# Tuning a nanobody against a bacterial PhnB-like protein

The target is a PhnB-like domain-containing protein from bacteria, and the sequence used here may be a single domain of it. The site has a stretch of strand with exposed backbone and hydrophobic side chains, along with helical segments rich in charged residues.

Target sequence: MRITPTLNFGGKCREAIQMYEKAFGGKITCLITYREANDPAYMQGLTEEQKDYIYHAELVLDNQRIIMSDHVDIPFSVCYSNFLTIMYDTKEEVQRAYEIMKEGSTTIYKMEETPYSSCRVVFIDKFGIRWGIMTEQTER

Starting nanobody (VHH): DVQLQESGGGLVQAGGSLRLSCAASGSIDDFPSLGWWRQAPGKEREFVARINGNGSTRLADSVKGRFTISIDSAENTLALQMNRLKPEDTAVYYCFADLYKSYWGQGTQVTVSS

A model of the two together, with the target as the first chain:
């Protein structure tokens, strides 16, 4: 059994894939549009633009998988109660990833030392997804 | 940008076979979605087959058991083996690659006579 994060982008999934690959690395291993899926539950009422939205995609980071998609049947909203944390060995890795992610973001907790991490930042990215990026240890 | 070029189309009698090939100007291994779509006159372009970066495939129901999609990484080509062709398979066949944006070939005509 595995817990797999699933993120909704409301139509911006392709742009998010590009940003997350630059910031965190990894590889997209599956990409299916609504047009390919042709799911009867959705196809009635989709615009031509929405048919090119992402029905299902998988980003693999360090042997871990994140599901990414553009839901067309629910309103998009920012969620503050849940978020994902990327953990690195060094402050330099945290800084590098955040330098890419910070464009268009809203800071929740500025980059600083904490009792449990030598370098941690928490923010909502330009797509409305809440992230933390931090070191695994207090001395690095 | 990636450029895609199809080959192998032509005229064939019903029950026959054709093999389509697609050459790419960049590495096809970079794309999580590689495949074939087709368009008959007066109809919308329709999905035929996809292969993703890990080798998983999907075929449209209308071609399952008859068509096979594959990648030749050494030749950097995508292929569609089409067996037991029917007149309903007559269409322009387009090579397709997708990640940040969609890339399409110019198409190759497949005509199946009865």
């Amino acid at each position: 059994m595995r817990i797999t994060p699933t993120l909704n982008f409301g139509g911006k999934c392709r742009e998010a894939i590009q940003m997350y690959e630059k910031a965190f690395g990894g590889k997209i291993t599956c990409l299916i549009t609504y047009r390919e899926a042709n799911d009867p539950a959705y196809m009635q009422g989709l615009t031509e633009e929405q048919k090119d939205y992402i029905y299902h995609a998988e980003l693999v980071l360090d042997n871990q998988r994140i599901i990414m998609s553009d839901h067309v049947d629910i309103p998009f909203s920012v969620c503050y109660s849940n978020f994902l944390t990327i953990m690195y060995d060094t402050k330099e890795e945290v800084q590098r990833a955040y330098e890419i992610m910070k464009e268009g973001s809203t800071t929740i907790y500025k980059m600083e030392e904490t009792p449990y991490s030598s370098c941690r930042v928490v923010f909502i990215d330009k797509f409305g997804i809440r992230w933390g990026i931090m070191t695994e240890q207090t001395e690095r | 940008d990636v450029q895609l070029q199809e080959s192998g189309g032509g005229l064939v009698q019903a029950g026959g076979s054709l093999r389509l090939s697609c050459a790419a100007s960049g590495s096809i291994d970079d794309f999580p979605s590689l495949g074939w779509w087709r368009q008959a006159p007066g109809k919308e372009r329709e999905f035929v087959a996809r292969i993703n970066g890990n080798g998983s495939t999907r075929l449209a129901d209308s071609v399952k058991g008859r068509f096979t999609i594959s990648i030749d990484s050494a030749e950097n080509t995508l292929a569609l083996q089409m067996n037991r062709l029917k007149p309903e398979d007559t269409a322009v066949y387009y090579c397709f690659a997708d990640l940040y944006k969609s890339y399409w070939g110019q198409g190759t005509q497949v005509t199946v006579s009865s």

Residues are numbered sequentially along each chain, not by an antibody scheme. The target's strand runs from K27 to T33, while its helices contribute R14, I17, Q18 and E21, as well as R35, E36, A37 and D52. At the start, the binder's CDR1 loop rests on the strand, CDR3 reaches the helix bearing R14 and E21, and CDR2 and the framework gather around target E36.

All structures and binding effects described here come from a prediction model, not from experiments. Each step mutates the reference, meaning the best design so far, and mutations always refer to the binder.

## Step 1: P32A, R58L and Y100E

Together, P32A, R58L and Y100E have a strongly negative predicted effect. In the reference, CDR1's P32 lies against target I28, T29 and L31, CDR2's R58 forms a salt bridge with target E36, and CDR3's Y100 hydrogen-bonds to target E21. The mutant cannot be placed reliably. Losing a charge pair and putting an acid near E21 could both hurt, but their effects cannot be separated. The starting design remains the reference.

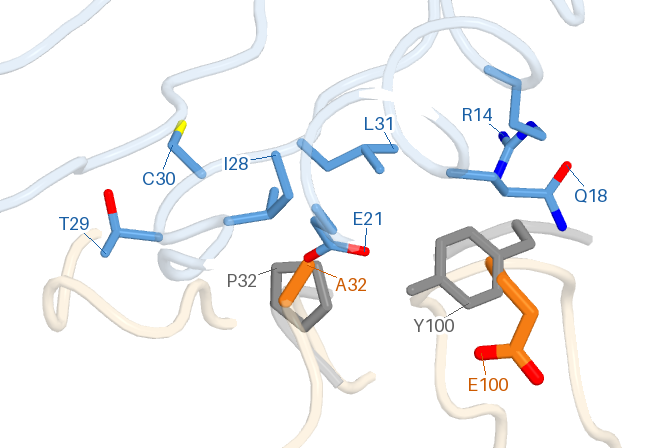
P32A and Y100E near target Q18, E21, I28 and L31, with old side chains in gray, new ones in orange and target residues in blue. These views use one predicted model apiece and draw its polar contacts as dashes; the discussion ignores those that don't recur across predictions.

## Step 2: D29Q, D98E and L99W

The combination of D29Q, D98E and L99W is computed to be favorable. In CDR3, the longer E98 keeps the salt bridge to target R14 and the contact with L31, and now reaches T33. W99 retains the backbone hydrogen bond to target R14 and trades leucine's contact with I28 for packing and a hydrogen bond on E21, a natural partner for the indole NH. Position 29 in CDR1 only grazes target K27 before and after.

New hydrogen bonds also link binder S33 to the backbone of target L31, binder N54 to target T29, and binder S102 to target R14. No single mutation can take the credit, and all three enter the reference.

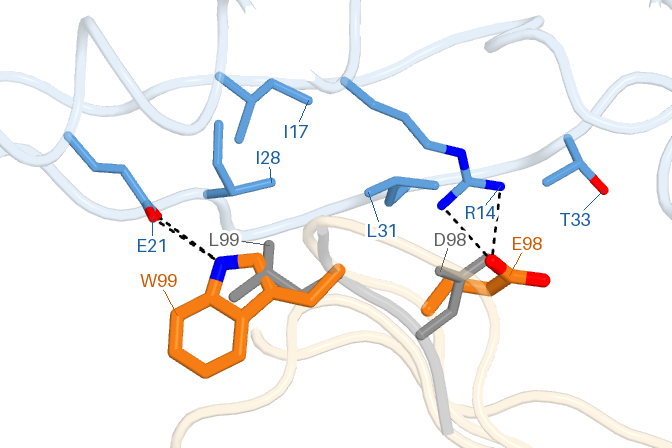
L99W and D98E with target R14, I17, E21, I28, L31 and T33.

## Step 3: W99D

With W99D, the nanobody is far less likely to bind, by the model. The ring that meets target E21 is gone, and no dependable pose emerges. Aspartate probably offers too little surface, and its charge may repel E21. Tryptophan stays.

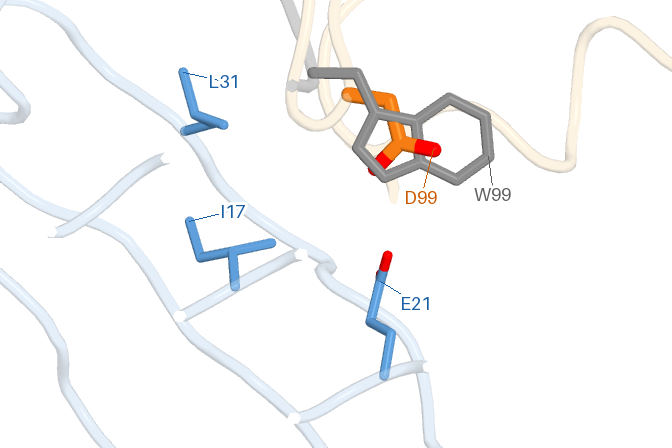
W99D beside target I17, E21 and L31.

## Step 4: W99G

W99G is far inferior by the score and is dropped. The model again fails to settle on a complex. Glycine is uncharged and could in principle keep the backbone bond to target R14, so repulsion cannot be the whole story here. The large side chain itself seems to matter, for packing or for holding CDR3 in shape.

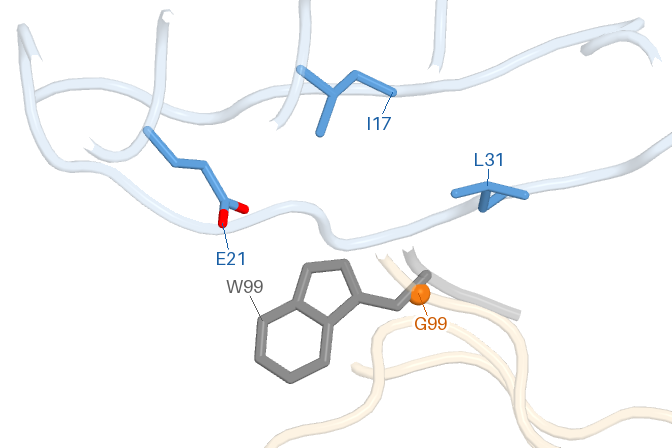
W99G with target I17, E21 and L31.

## Step 5: P32A

On its own, P32A has a negative predicted effect. Alanine still touches target I28 and L31, but binder S33 stops packing against L31, and binder W99 against target E21. Proline's rigid ring may hold CDR1 in a shape that seats the rest of the interface. The reference keeps P32.

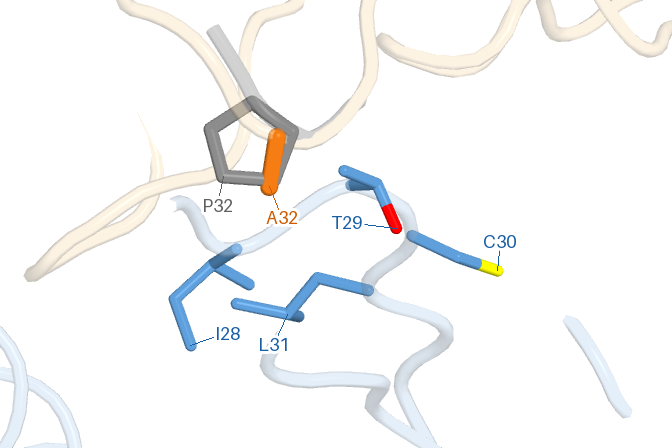
P32A against target I28, T29, C30 and L31.

## Step 6: N52A, E98D and W99T

The set N52A, E98D and W99T is computed to be highly unfavorable and is not kept. It trims the CDR2 residue touching target C30, shortens the acid paired with target R14, and removes the ring on target E21. No trustworthy pose remains. Given steps 3 and 4, losing tryptophan could be enough, though the other mutations may contribute.

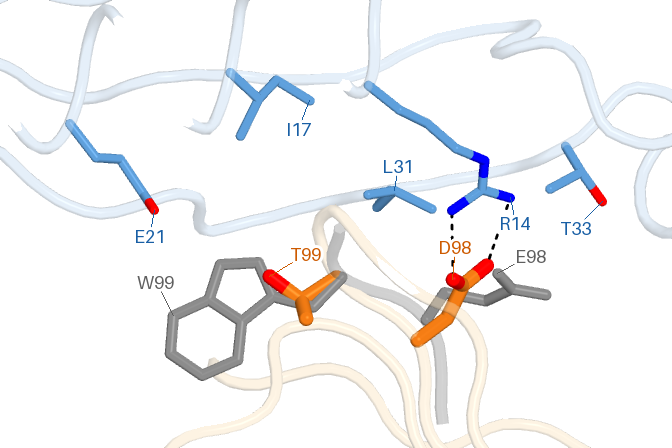
E98D and W99T among target R14, I17, E21, L31 and T33.

## Step 7: S102G

S102G makes the design much less likely to bind, by the model. This CDR3 serine hydrogen-bonds to target R14 in the reference, and without it the binder's placement becomes uncertain. Glycine removes the hydroxyl and loosens the backbone, either of which might unsettle the loop. Serine is retained.

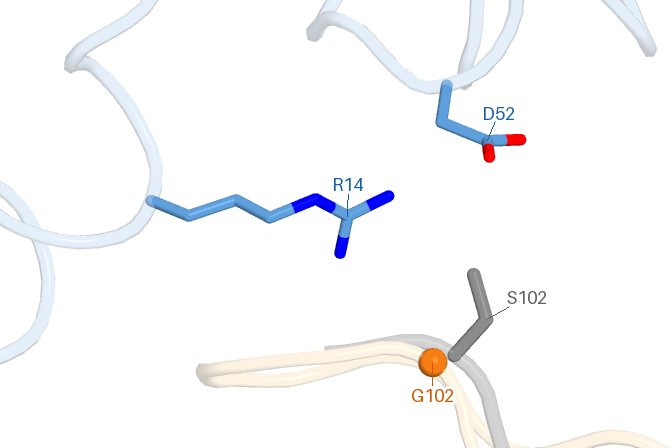
S102G near target R14 and D52.

## Step 8: W99E

The predicted effect of W99E is strongly negative, so the reference stands. As with aspartate, no convincing complex forms. Extra length does not rescue an acid here, presumably because it still replaces a broad hydrogen-bond donor with a charge like that of target E21.

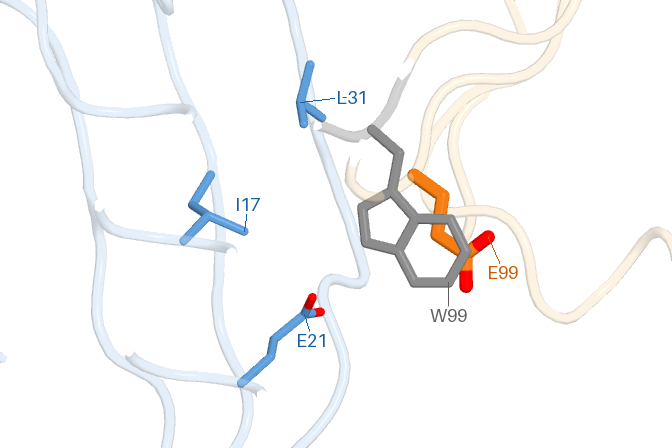
W99E alongside target I17, E21 and L31.

## Step 9: S33T, G53M and Y100V

A design carrying S33T, G53M and Y100V is much inferior by the score and is set aside. Binder Y100 spans target I17, Q18 and E21, whereas valine reaches only Q18 and cannot hydrogen-bond to E21. Nearby, binder W99 loses its hold on E21, and binder S102 its bond to target R14.

The new threonine in CDR1 keeps the hydrogen bond to target L31 but not the packing. In CDR2, M53 keeps its backbone bond and adds packing on target K27 and T29. That gain seems too small to offset the weakened helix contacts, although no mutation is tested alone.

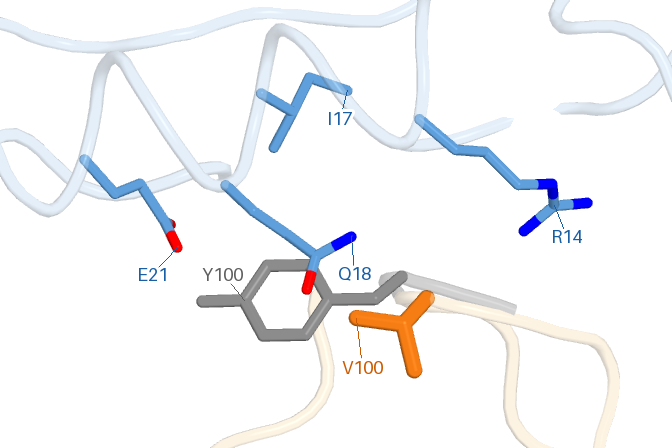
Y100V facing target R14, I17, Q18 and E21.

## Step 10: F96V

F96V is superior by the score and joins the reference. At the base of CDR3, phenylalanine only brushes target E36, and valine makes no consistent contact with the target. The contacts do not explain the gain. A smaller side chain might let the loop settle differently, but that is conjecture.

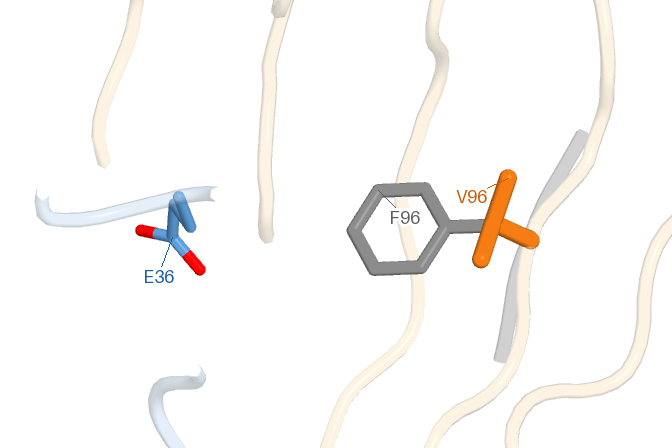
F96V with target E36.

## Step 11: P32Y, S33M and N52G

Combining P32Y, S33M and N52G is computed to be very unfavorable. Y32 adds contacts with target I17 and E21, including a hydrogen bond to the latter. M33 touches target L31 without bonding to its backbone, and G52 lets go of target C30.

The pose shifts, bringing binder S102 onto target D52 and binder W104 onto target R35, while binder G53 and N54 lose their backbone bonds to target T29. Alignment with the strand appears to be worth more than the added contacts. The reference is unchanged.

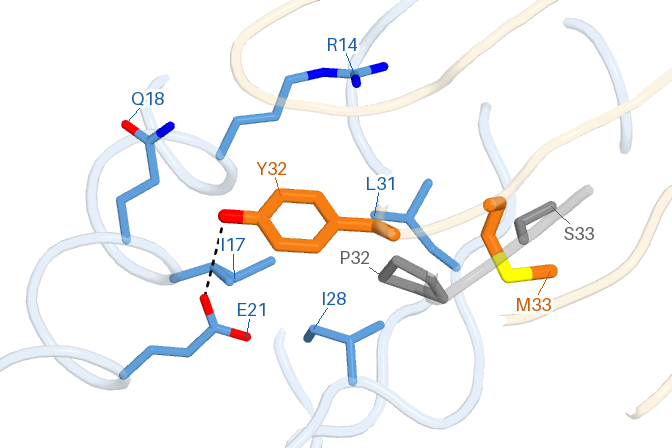
P32Y and S33M with target residues including I17, E21, I28 and L31.

## Step 12: R50Y

R50Y has a large negative predicted effect and is rejected. Tyrosine at this CDR2 position still lies against target I32 and E36 but cannot form arginine's salt bridge. Binder R58 also loses its bridge to E36 and picks up target A37. Binder E98 ends up close to the like-charged E36 and leaves target L31, while binder Y100 stops packing on target E21. Packing alone seems a poor substitute for positive charge here.

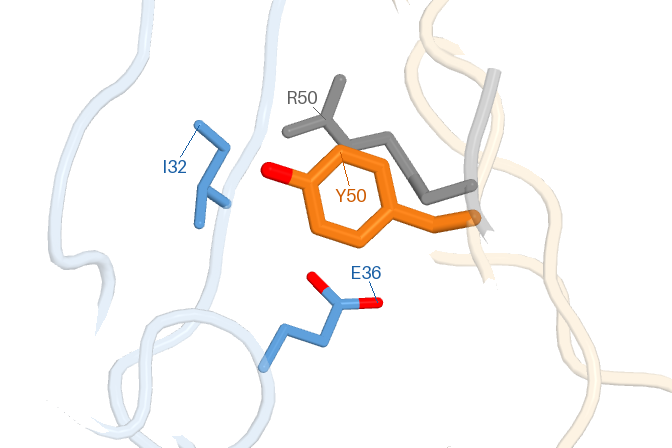
R50Y next to target I32 and E36.

## Step 13: R50Y, N54S and Y100Q

By the model, R50Y with N54S and Y100Q is far less likely to bind. The mutations alter the binder's partners for target E36, T29 and the E21 helix all at once, and no reliable pose is found. R50Y is already costly alone, so little can be inferred about the other two. None is carried forward.

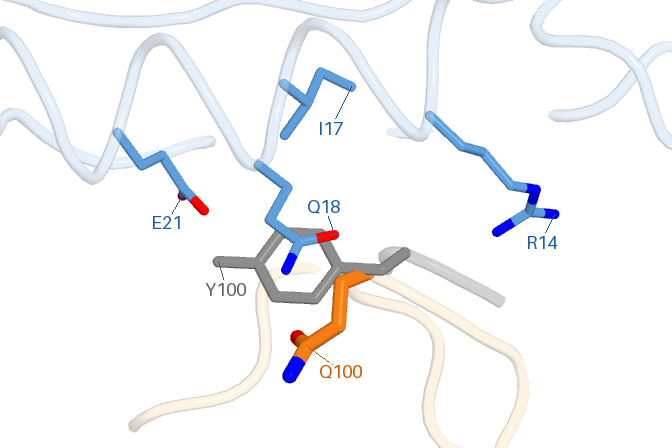
Y100Q near target R14, I17, Q18 and E21.

## Step 14: R50N

R50N is inferior by the score. Asparagine still touches target E36 but gives up the salt bridge and the contact with target I32. A small neutral residue and a large one both fall short, which suggests that arginine's combination of reach and charge matters. R50 stays.

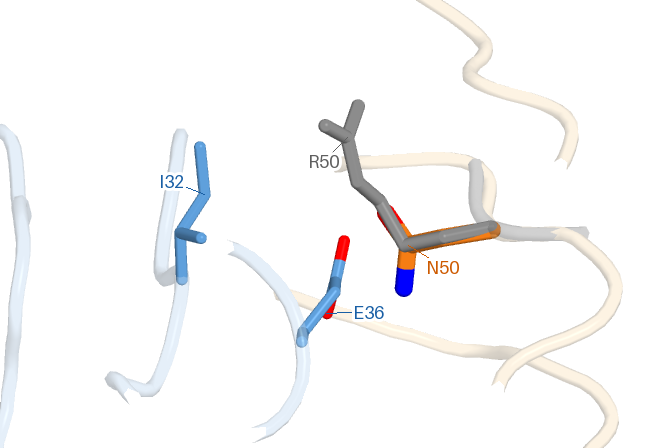
R50N with target I32 and E36.

## Step 15: P32A

Tried on the reference that now includes V96, P32A is computed to be strongly unfavorable. Alanine again keeps its contacts with target I28 and L31, and the losses appear elsewhere: binder S33, N54 and E98 no longer pack against target L31, T29 and T33, respectively. This supports the idea that proline positions other residues, and it is kept.

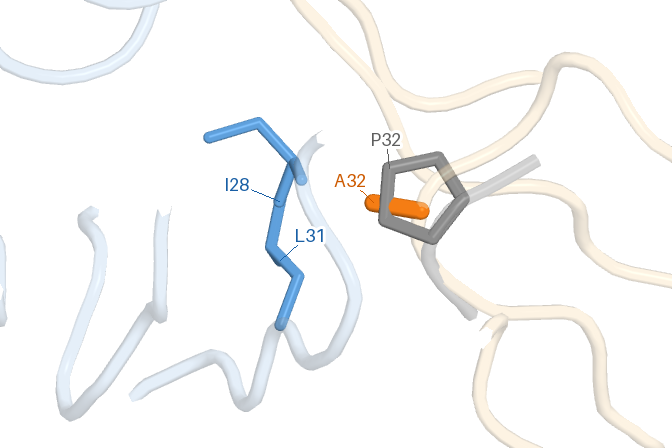
P32A beside target I28 and L31.

## Step 16: G53I, N54D and W99S

For G53I, N54D and W99S together, the predicted effect is sharply negative. Both CDR2 residues that pair with the backbone of target T29 change, the ring on target E21 disappears, and the model cannot place the binder with confidence. This fits the earlier replacements of W99, but leaves the share of the CDR2 mutations unknown. All three are discarded.

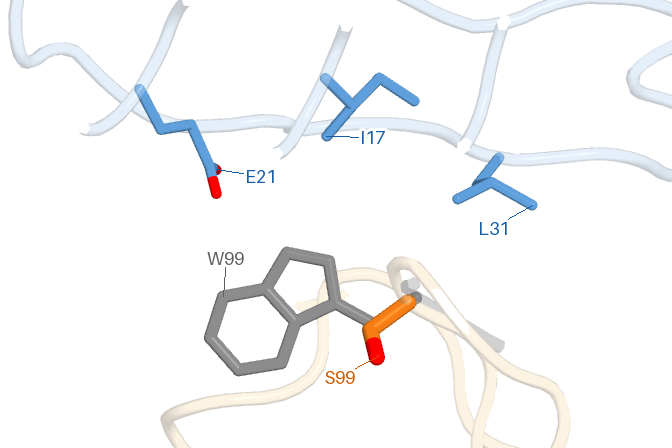
W99S near target I17, E21 and L31.

## Step 17: S102D

S102D is far inferior by the score and is not adopted. In the current reference, serine only skims target R14 and D52. Aspartate might be expected to pair with R14, but it is modelled close to D52, where repulsion is likely. Binder G53 also loses its backbone bond to target T29, and binder E98 its contact with target T33.

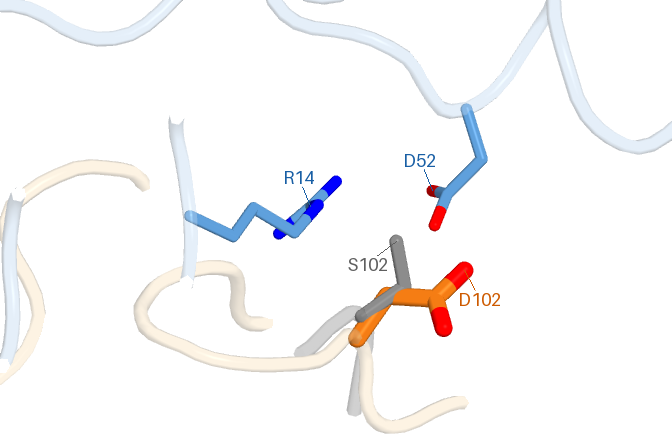
S102D with target R14 and D52.

## The final design: D29Q, F96V, D98E and L99W

The best design is the one from step 10, which adds F96V to the mutations of step 2. It is far superior to the start by the score, and its interface is predicted with confidence.

Final sequence: DVQLQESGGGLVQAGGSLRLSCAASGSIQDFPSLGWWRQAPGKEREFVARINGNGSTRLADSVKGRFTISIDSAENTLALQMNRLKPEDTAVYYCVAEWYKSYWGQGTQVTVSS

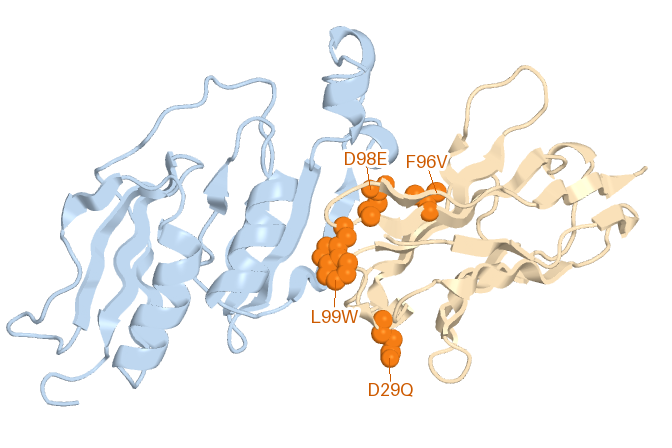
The whole final complex, with the target in pale blue, the binder in pale orange and side chains that differ from the start as orange spheres.

## What this target wants from a binder

On the helix carrying target R14 and E21, the predictions favor large aromatics that can donate hydrogen bonds, binder W99 and Y100, with E98 supplying an acid for R14. Along the target strand, they favor a close backbone fit: a rigid P32 on target I28 and L31, a small S33 bonding to L31, and binder G53 and N54 paired with target T29. Around target E36, they favor positive charge from binder R50 and R58, backed by framework W37 and F47. The evidence is firmest for binder P32, R50, W99 and S102, each mutated alone, and for valine over phenylalanine at position 96.

The predictions argue against small or acidic residues at binder position 99, neutral replacements for R50, alanine at 32, and glycine or aspartate at 102. They also suggest caution with bulkier residues along the strand, since designs that gain contacts there can lose existing hydrogen bonds and fare much worse.